Nanobody mutations against reactive intermediate/imine deaminase

A phenylalanine sat on a helix of the target, reactive intermediate/imine deaminase, the only aromatic residue in a site rich in charged side chains. All structures and outcomes described here were computed predictions, and none was measured experimentally.

Target sequence: MKKAVIRTEKGFLSPSPLSQAVRAGGLIFISGQVPVDSKTRQVVSEEFAVQTRFVLESLKGIMDAAGGSLSQIVKTTVFLTDMSRFEEMNQIYREYFPEEPPARTCIGVKELPRKSQVEMEAIALE

Starting nanobody (VHH): QVQLQESGGGLVQAGGSLRVSCAASGRTIDDYTMAWFRQAPGKEREFLAAMIWPRVPVYGDSVRGRFTISRDYAKNSVDLQLDGLRPEDTAVYYCAAYEGGREKRAAEDYDYWGQGTQVTVSS

The predicted pose of the binder on its target:
């Protein structure tokens, strides 16, 4: 079984030993997207809502580069550093998954890279 | 190098709406964080909105909920829809850009500027 790497400047480009996304076995596996500018390596904003939109736009950018769309995402995992933000995250998230949303896990974590407030990974169909 | 040209300014009555547009040439708008500022007579340039590269809008507090920033790929432009206009919104509206993806609200952080378009709101 063969894997293929997907890479786009429309998603987070990490210097770490990982692929931004990998196509394998009829699926696309998307690494955790953080609200961090790839060039400056700083969070794009202190505002939670801006960070959340940035992460969701990064998932969209990666799906676009794969030749697909957000509707092909079947699972997301959402990491929050502050679970009191859960409903604020939901309001923004709904704009990107308005119909038949993917399966989802959302968990609270101690911290995320670069003091990010939110991170999302995803699995999609080809 | 990107070159920016604003358009769409004019005279409008209070409560009205107007759309200003920033056409980019030389480079695609996807290479930049694009922002709108305004400057009233005797005042400093005020941040209104930005489209953080590639597609995340950010708004200044004074205009949140009234102004909407958007992109038009066909025209290679970033537009600002101005709704619920008030006489205090009277200003020259400027488009600005820099290459990067961090939210920036200070005028000195932007490298490229248009010449501005006048918006005048009558009472």
């Amino acid at each position: 079984m063969k894997k293929a790497v997907i890479r786009t400047e429309k998603g987070f480009l990490s210097p770490s030993p990982l692929s931004q996304a990998v196509r394998a076995g009829g699926l696309i596996f998307i690494s955790g997207q953080v609200p961090v500018d790839s060039k400056t390596r700083q969070v794009v904003s202190e505002e939670f809502a801006v960070q959340t939109r940035f992460v969701l736009e990064s998932l969209k950018g990666i799906m676009d580069a794969a030749g697909g769309s957000l509707s092909q995402i079947v699972k997301t995992t959402v990491f929050l550093t502050d679970m009191s933000r859960f409903e604020e995250m939901n309001q923004i998230y709904r704009e990107y998954f308005p119909e038949e949303p993917p399966a989802r896990t959302c968990i609270g974590v101690k911290e995320l890279p670069r003091k990010s407030q939110v991170e999302m990974e995803a699995i999609a169909l080809e | 190098q990107v070159q920016l040209q604003e358009s769409g300014g004019g005279l409008v009555q209070a409560g009205g709406s107007l759309r200003v547009s920033c056409a980019a040439s030389g480079r695609t708008i996807d290479d930049y964080t694009m922002a709108w500022f305004r400057q009233a007579p005797g005042k400093e340039r005020e941040f209104l909105a930005a489209m953080i590269w590639p597609r995340v809008p950010v708004y200044g507090d004074s205009v949140r909920g009234r102004f909407t920033i958007s992109r038009d790929y066909a025209k290679n432009s970033v537009d600002l829809q101005l709704d619920g206009l008030r006489p205090e919104d009277t200003a020259v509206y400027y488009c600005a850009a820099y290459e990067g993806g961090r939210e920036k609200r200070a005028a000195e952080d932007y490298d490229y500027w248009g010449q501005g378009t006048q918006v005048t709101v009558s009472s």

Residues were numbered sequentially along each chain, not by an antibody scheme, and all mutations were in the binder.

The first mutant was R105Y, in CDR3. The starting design had no reliable placement on the target, so R105 had no assignable contacts. The mutant ranked lower and was dropped. It could not be placed either, leaving no structural explanation.

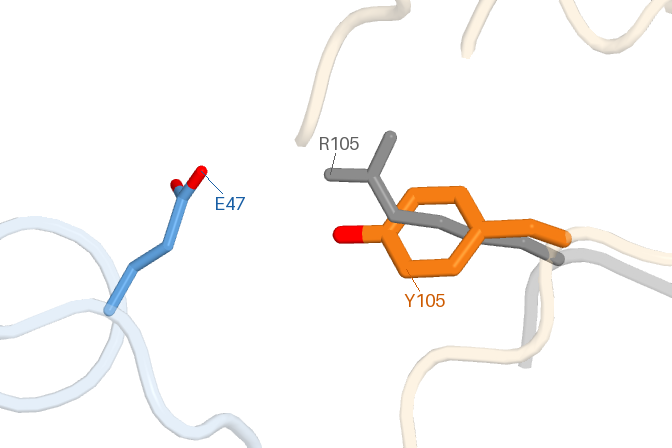
R105Y near target E47, with the old side chain gray, the new one orange and target residues blue. Only one of the repeated predictions is pictured each time, with dashes for its possible hydrogen bonds; the description keeps to bonds found in a majority of the models.

R102V replaced another CDR3 arginine whose partners were unknown. It ranked higher and became the best design so far. The nanobody now took a definite position, with V102 against target D37. A small nonpolar side chain probably fitted beside this target loop more easily than a long, charged one.

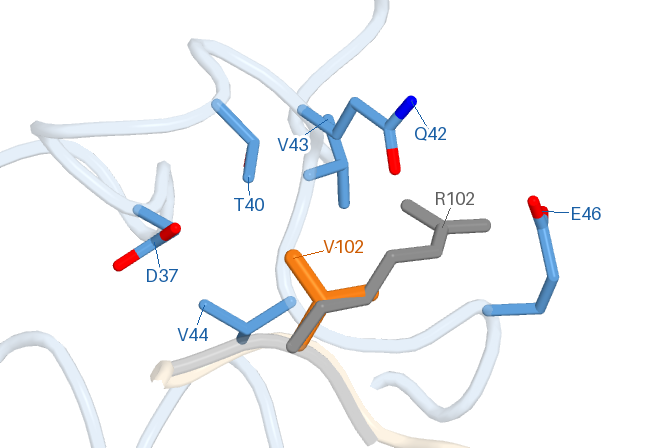
R102V with target D37, Q42 and V44.

In CDR2, V58W enlarged a valine that rested on target V50. The predicted effect was strongly negative. The binder lost its defined placement, suggesting too little room for an indole ring against the helix.

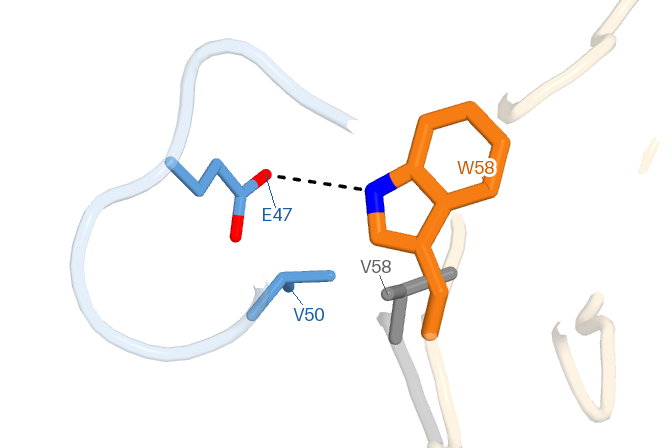
V58W with target E47 and V50.

E103T changed a CDR3 glutamate that made a backbone-to-backbone hydrogen bond with target V44, touched and hydrogen-bonded to target S45, and lay near the like-charged target E47. This mutant ranked lower, and its pose was uncertain. Losing the S45 interactions may have outweighed any relief from repulsion.

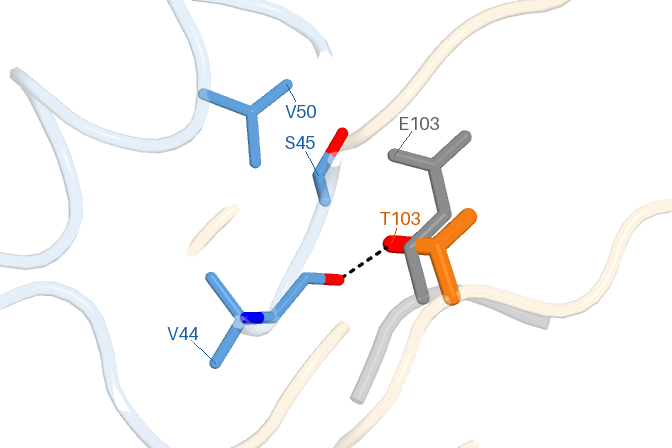
E103T with target V44, S45 and V50.

V56Y put an aromatic ring in CDR2 where valine had nestled against target V50, R53 and F54. It ranked far lower. No dependable complex emerged, and tyrosine was probably too large for that spot on the helix.

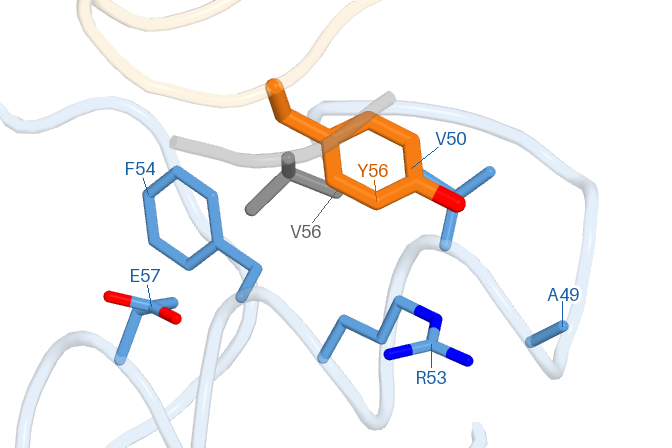
V56Y with target V50, R53, F54 and E57.

V58G removed the side chain that met target V50. The predicted effect was large and negative, with no settled pose. Glycine offers no nonpolar side chain and loosens the backbone. Taken with V58W, this suggested a need for something close to valine in size.

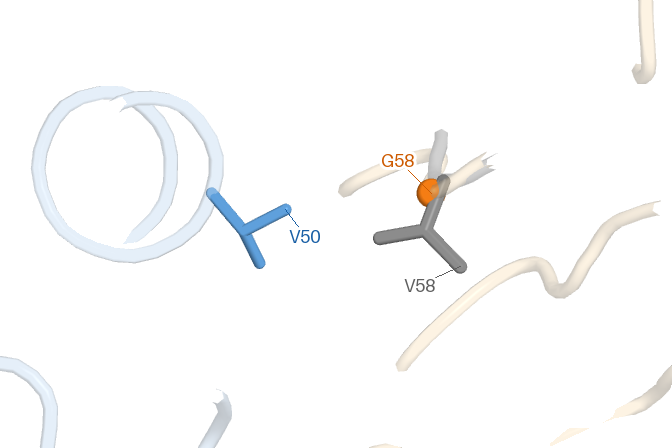
V58G with target V50.

E103G stripped away the glutamate side chain beside target S45 and E47. The mutant ranked lower and could not be positioned reliably. As with threonine, removing the charge was not enough, and added flexibility may have disturbed the backbone pairing with target V44.

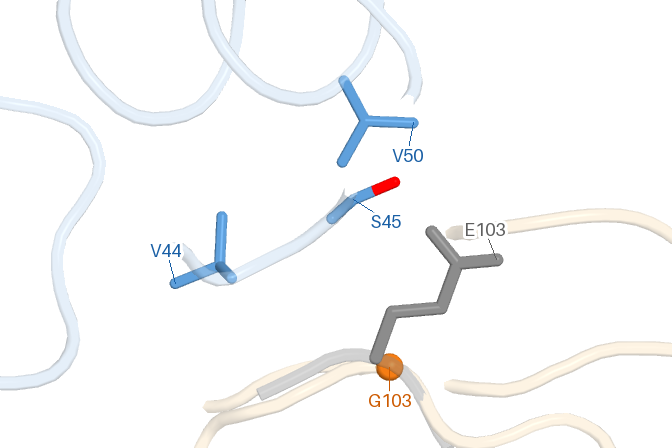
E103G with target V44, S45 and V50.

G101L added a side chain to a CDR3 glycine whose backbone hydrogen-bonded to target D37. It ranked far higher and was carried forward with R102V. Leucine kept the bond and packed against target D37 and F54, probably filling space beside the aromatic ring. Elsewhere, binder D31 gained a salt bridge to target K39, although it also approached the like-charged target E9.

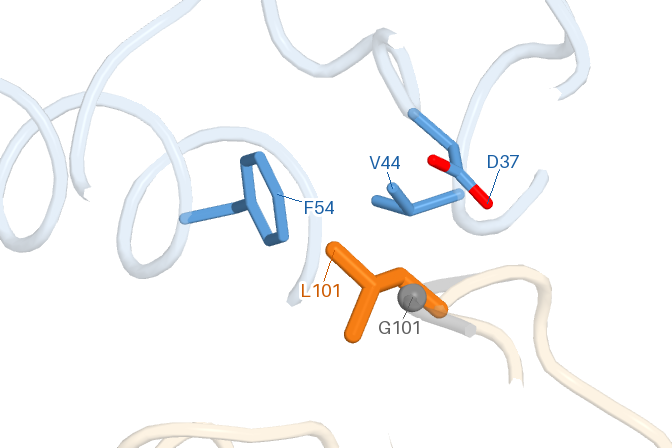
G101L with target D37, V44 and F54.

The next mutant combined R55N, E103I and R105Y. Binder R55 had grazed target E57, E103 had bonded to target V44 and S45 close to E47, and R105 had formed a salt bridge with that same E47. The predicted effect was positive, and all three mutations entered the best design so far. N55 still grazed E57, I103 kept the V44 backbone bond and S45 packing, and Y105 only brushed S45 and E47. Isoleucine may have removed repulsion while covering the loop better than threonine or glycine, but no single mutation could be credited. R105Y alone had ranked lower in the starting design, so it either depended on context or was carried by the others.

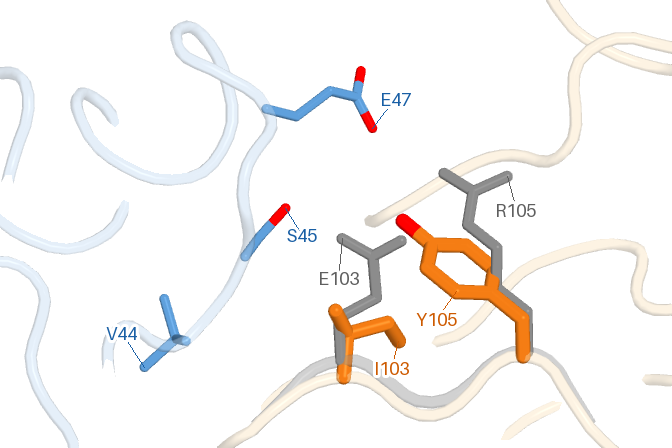
E103I and R105Y with target V44, S45 and E47.

D31E, P54F and Y105N were tried together. In CDR1, D31 had paired with target K39, while P54 had lightly touched target E57 and Y105 had skimmed target S45 and E47. The combination ranked lower. The new phenylalanine lay against target K10, and binder W53 gained packing with target G11, F54 and E57, but E31 and N105 made no lasting contact. The lost salt bridge may have mattered more than the added packing, though the mutations were not separated.

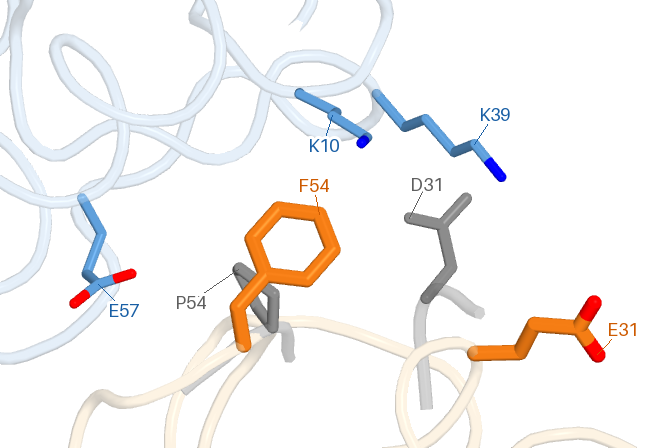
P54F and D31E with target K10, K39 and E57.

I103V trimmed one carbon from the residue that paired with the backbone of target V44 and leaned on S45. The predicted effect was negative. Valine kept both contacts and binder P54 settled against target E57, but the bridge from binder D31 to target K39 disappeared. The smaller side chain may have let the nanobody shift.

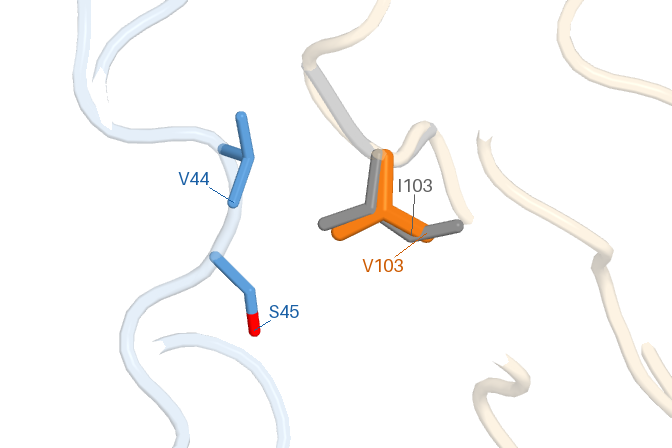
I103V with target V44 and S45.

W53N exchanged a CDR2 tryptophan lying against target K10 for a small amide. It ranked lower. Asparagine made only glancing contact with target F54, and binder D31 again lost target K39. The broad ring had perhaps steadied this edge of the interface by covering the lysine's hydrocarbon stem.

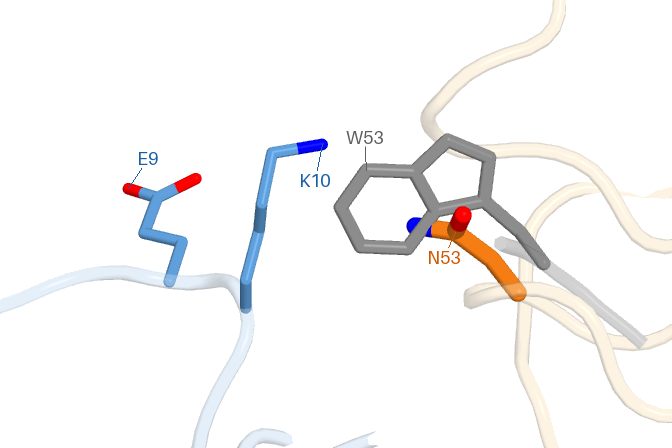
W53N with target E9 and K10.

Another mutant carried I52T, P54E and Y105L. Binder I52 had packed against target F54, whereas P54 had only marginal contact with target E57, as had Y105 with target S45 and E47. It ranked far lower and had no trustworthy pose. A polar group beside the phenylalanine and a negative charge near E57 were both plausible causes, but neither was tested alone.

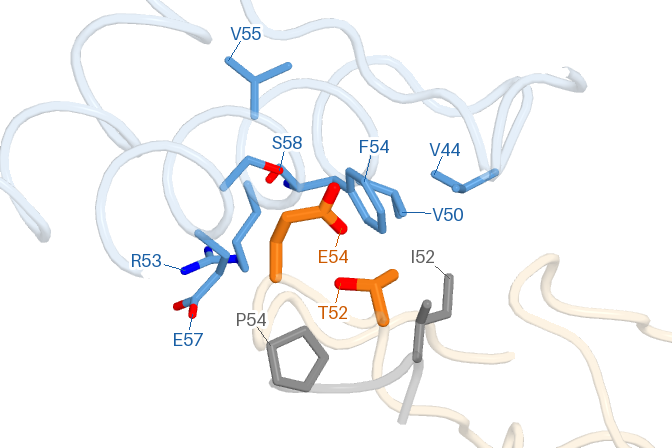
P54E and I52T laid onto the earlier design's pose, with target V44, F54 and E57.

W53D placed a negative charge where tryptophan had covered target K10. This mutant ranked far lower. Aspartate did form a salt bridge with K10, and binder I52, P54 and Y105 gained contacts with target V44, E57 and E47, respectively. However, framework R64 lost its salt bridge to target E47. As with asparagine, a small polar group seemed a poor substitute for the ring.

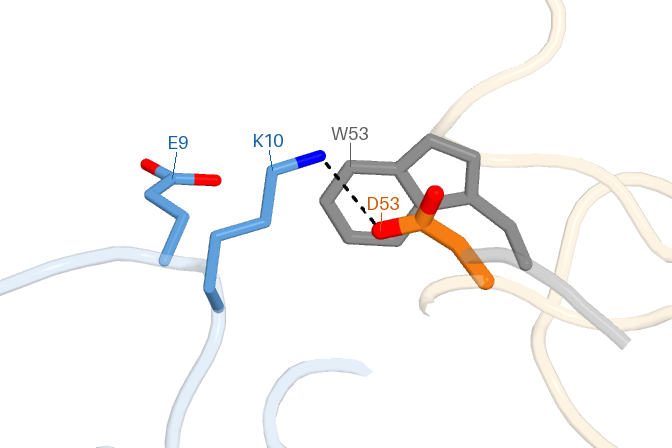
W53D with target E9 and K10.

V56I added one carbon to the CDR2 valine that now sat against target R53, F54 and E57. The predicted effect was negative, even though isoleucine kept those neighbors and also reached target V50. The contacts did not explain this, although a tight space would fit the V56Y result too.

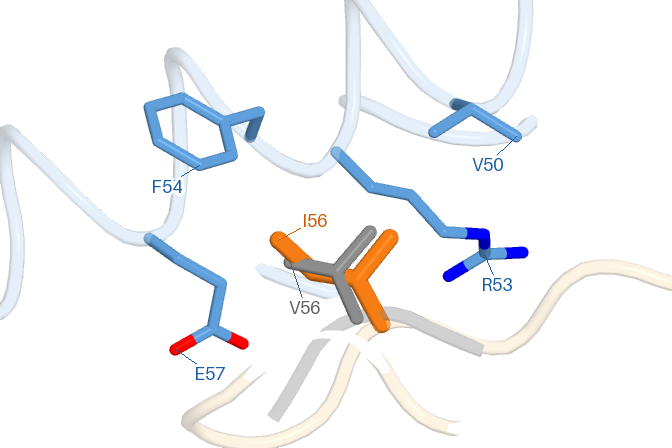
V56I with target V50, R53, F54 and E57.

W53L, N55R and V102R shrank the residue on target K10 and restored arginines at positions touching target E57 lightly and Q42 more closely. The predicted effect was strongly negative, and the placement became uncertain. Reversing R102V, which had first given a defined pose, was a likely contributor, though the three effects could not be separated.

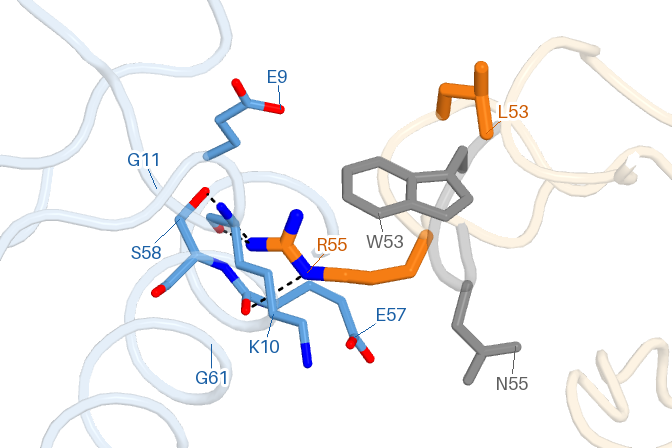
N55R and W53L with target K10, G11 and E57.

V102L lengthened the side chain resting on target Q42. It ranked far lower. Leucine still met Q42, so the contacts offered no explanation. Together with arginine, it suggested that this position preferred a compact residue.

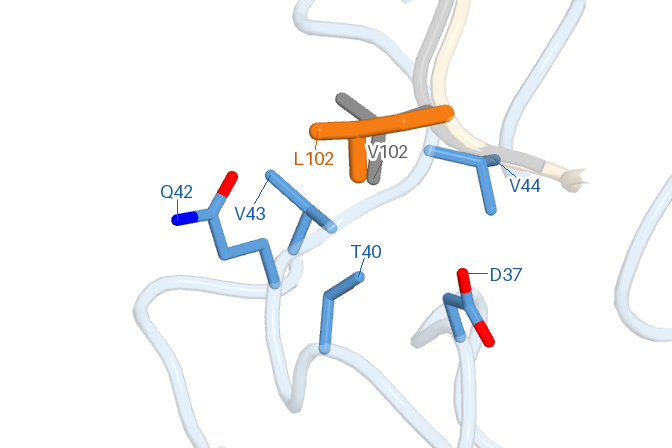
V102L with target D37, T40 and Q42.

L101I moved the branch point of the leucine that packed against target D37 and F54 and bonded to D37 through its backbone. The ranking was essentially unchanged, and leucine was retained. Isoleucine lost the hydrogen bond but touched target V44 as well as D37 and F54, perhaps an even trade.

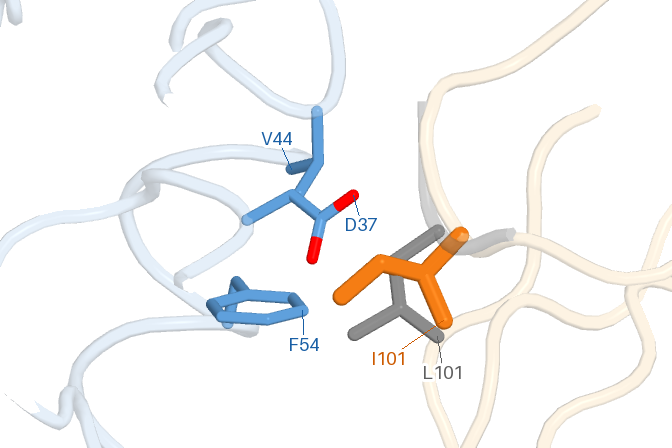
L101I with target D37, V44 and F54.

The best design overall carried R55N, G101L, R102V, E103I and R105Y. It ranked far higher than the start and had a confidently predicted interface.

Final sequence: QVQLQESGGGLVQAGGSLRVSCAASGRTIDDYTMAWFRQAPGKEREFLAAMIWPNVPVYGDSVRGRFTISRDYAKNSVDLQLDGLRPEDTAVYYCAAYEGLVIKYAAEDYDYWGQGTQVTVSS

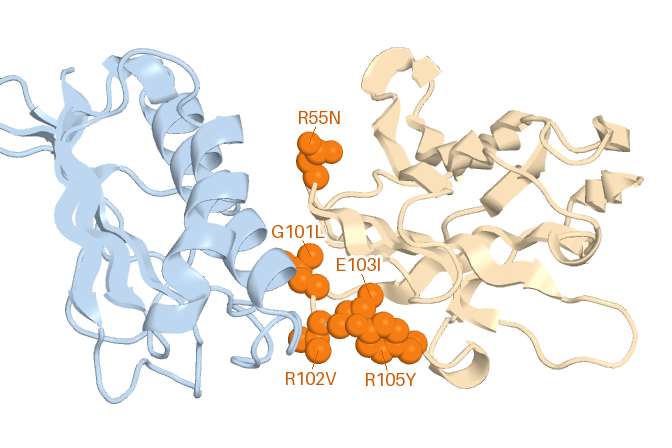
The whole final complex, with the target pale blue, the binder pale orange and side chains that differ from the start as orange spheres.

The predictions favored a closely fitted nonpolar surface around target F54, supplied by binder I52, V56 and either leucine or isoleucine at 101, with V58 covering target V50. Along the target loop, they favored compact binder V102 against target Q42 and isoleucine at 103, paired with the backbone of target V44 and resting on S45. At the rim, they favored binder W53 on target K10 and salt bridges from binder D31 and R64 to target K39 and E47. They disfavored enlarging the valines at 56, 58 or 102, glycine at 58, smaller residues at 103, and small polar residues at 53, even where a mutation added a new contact.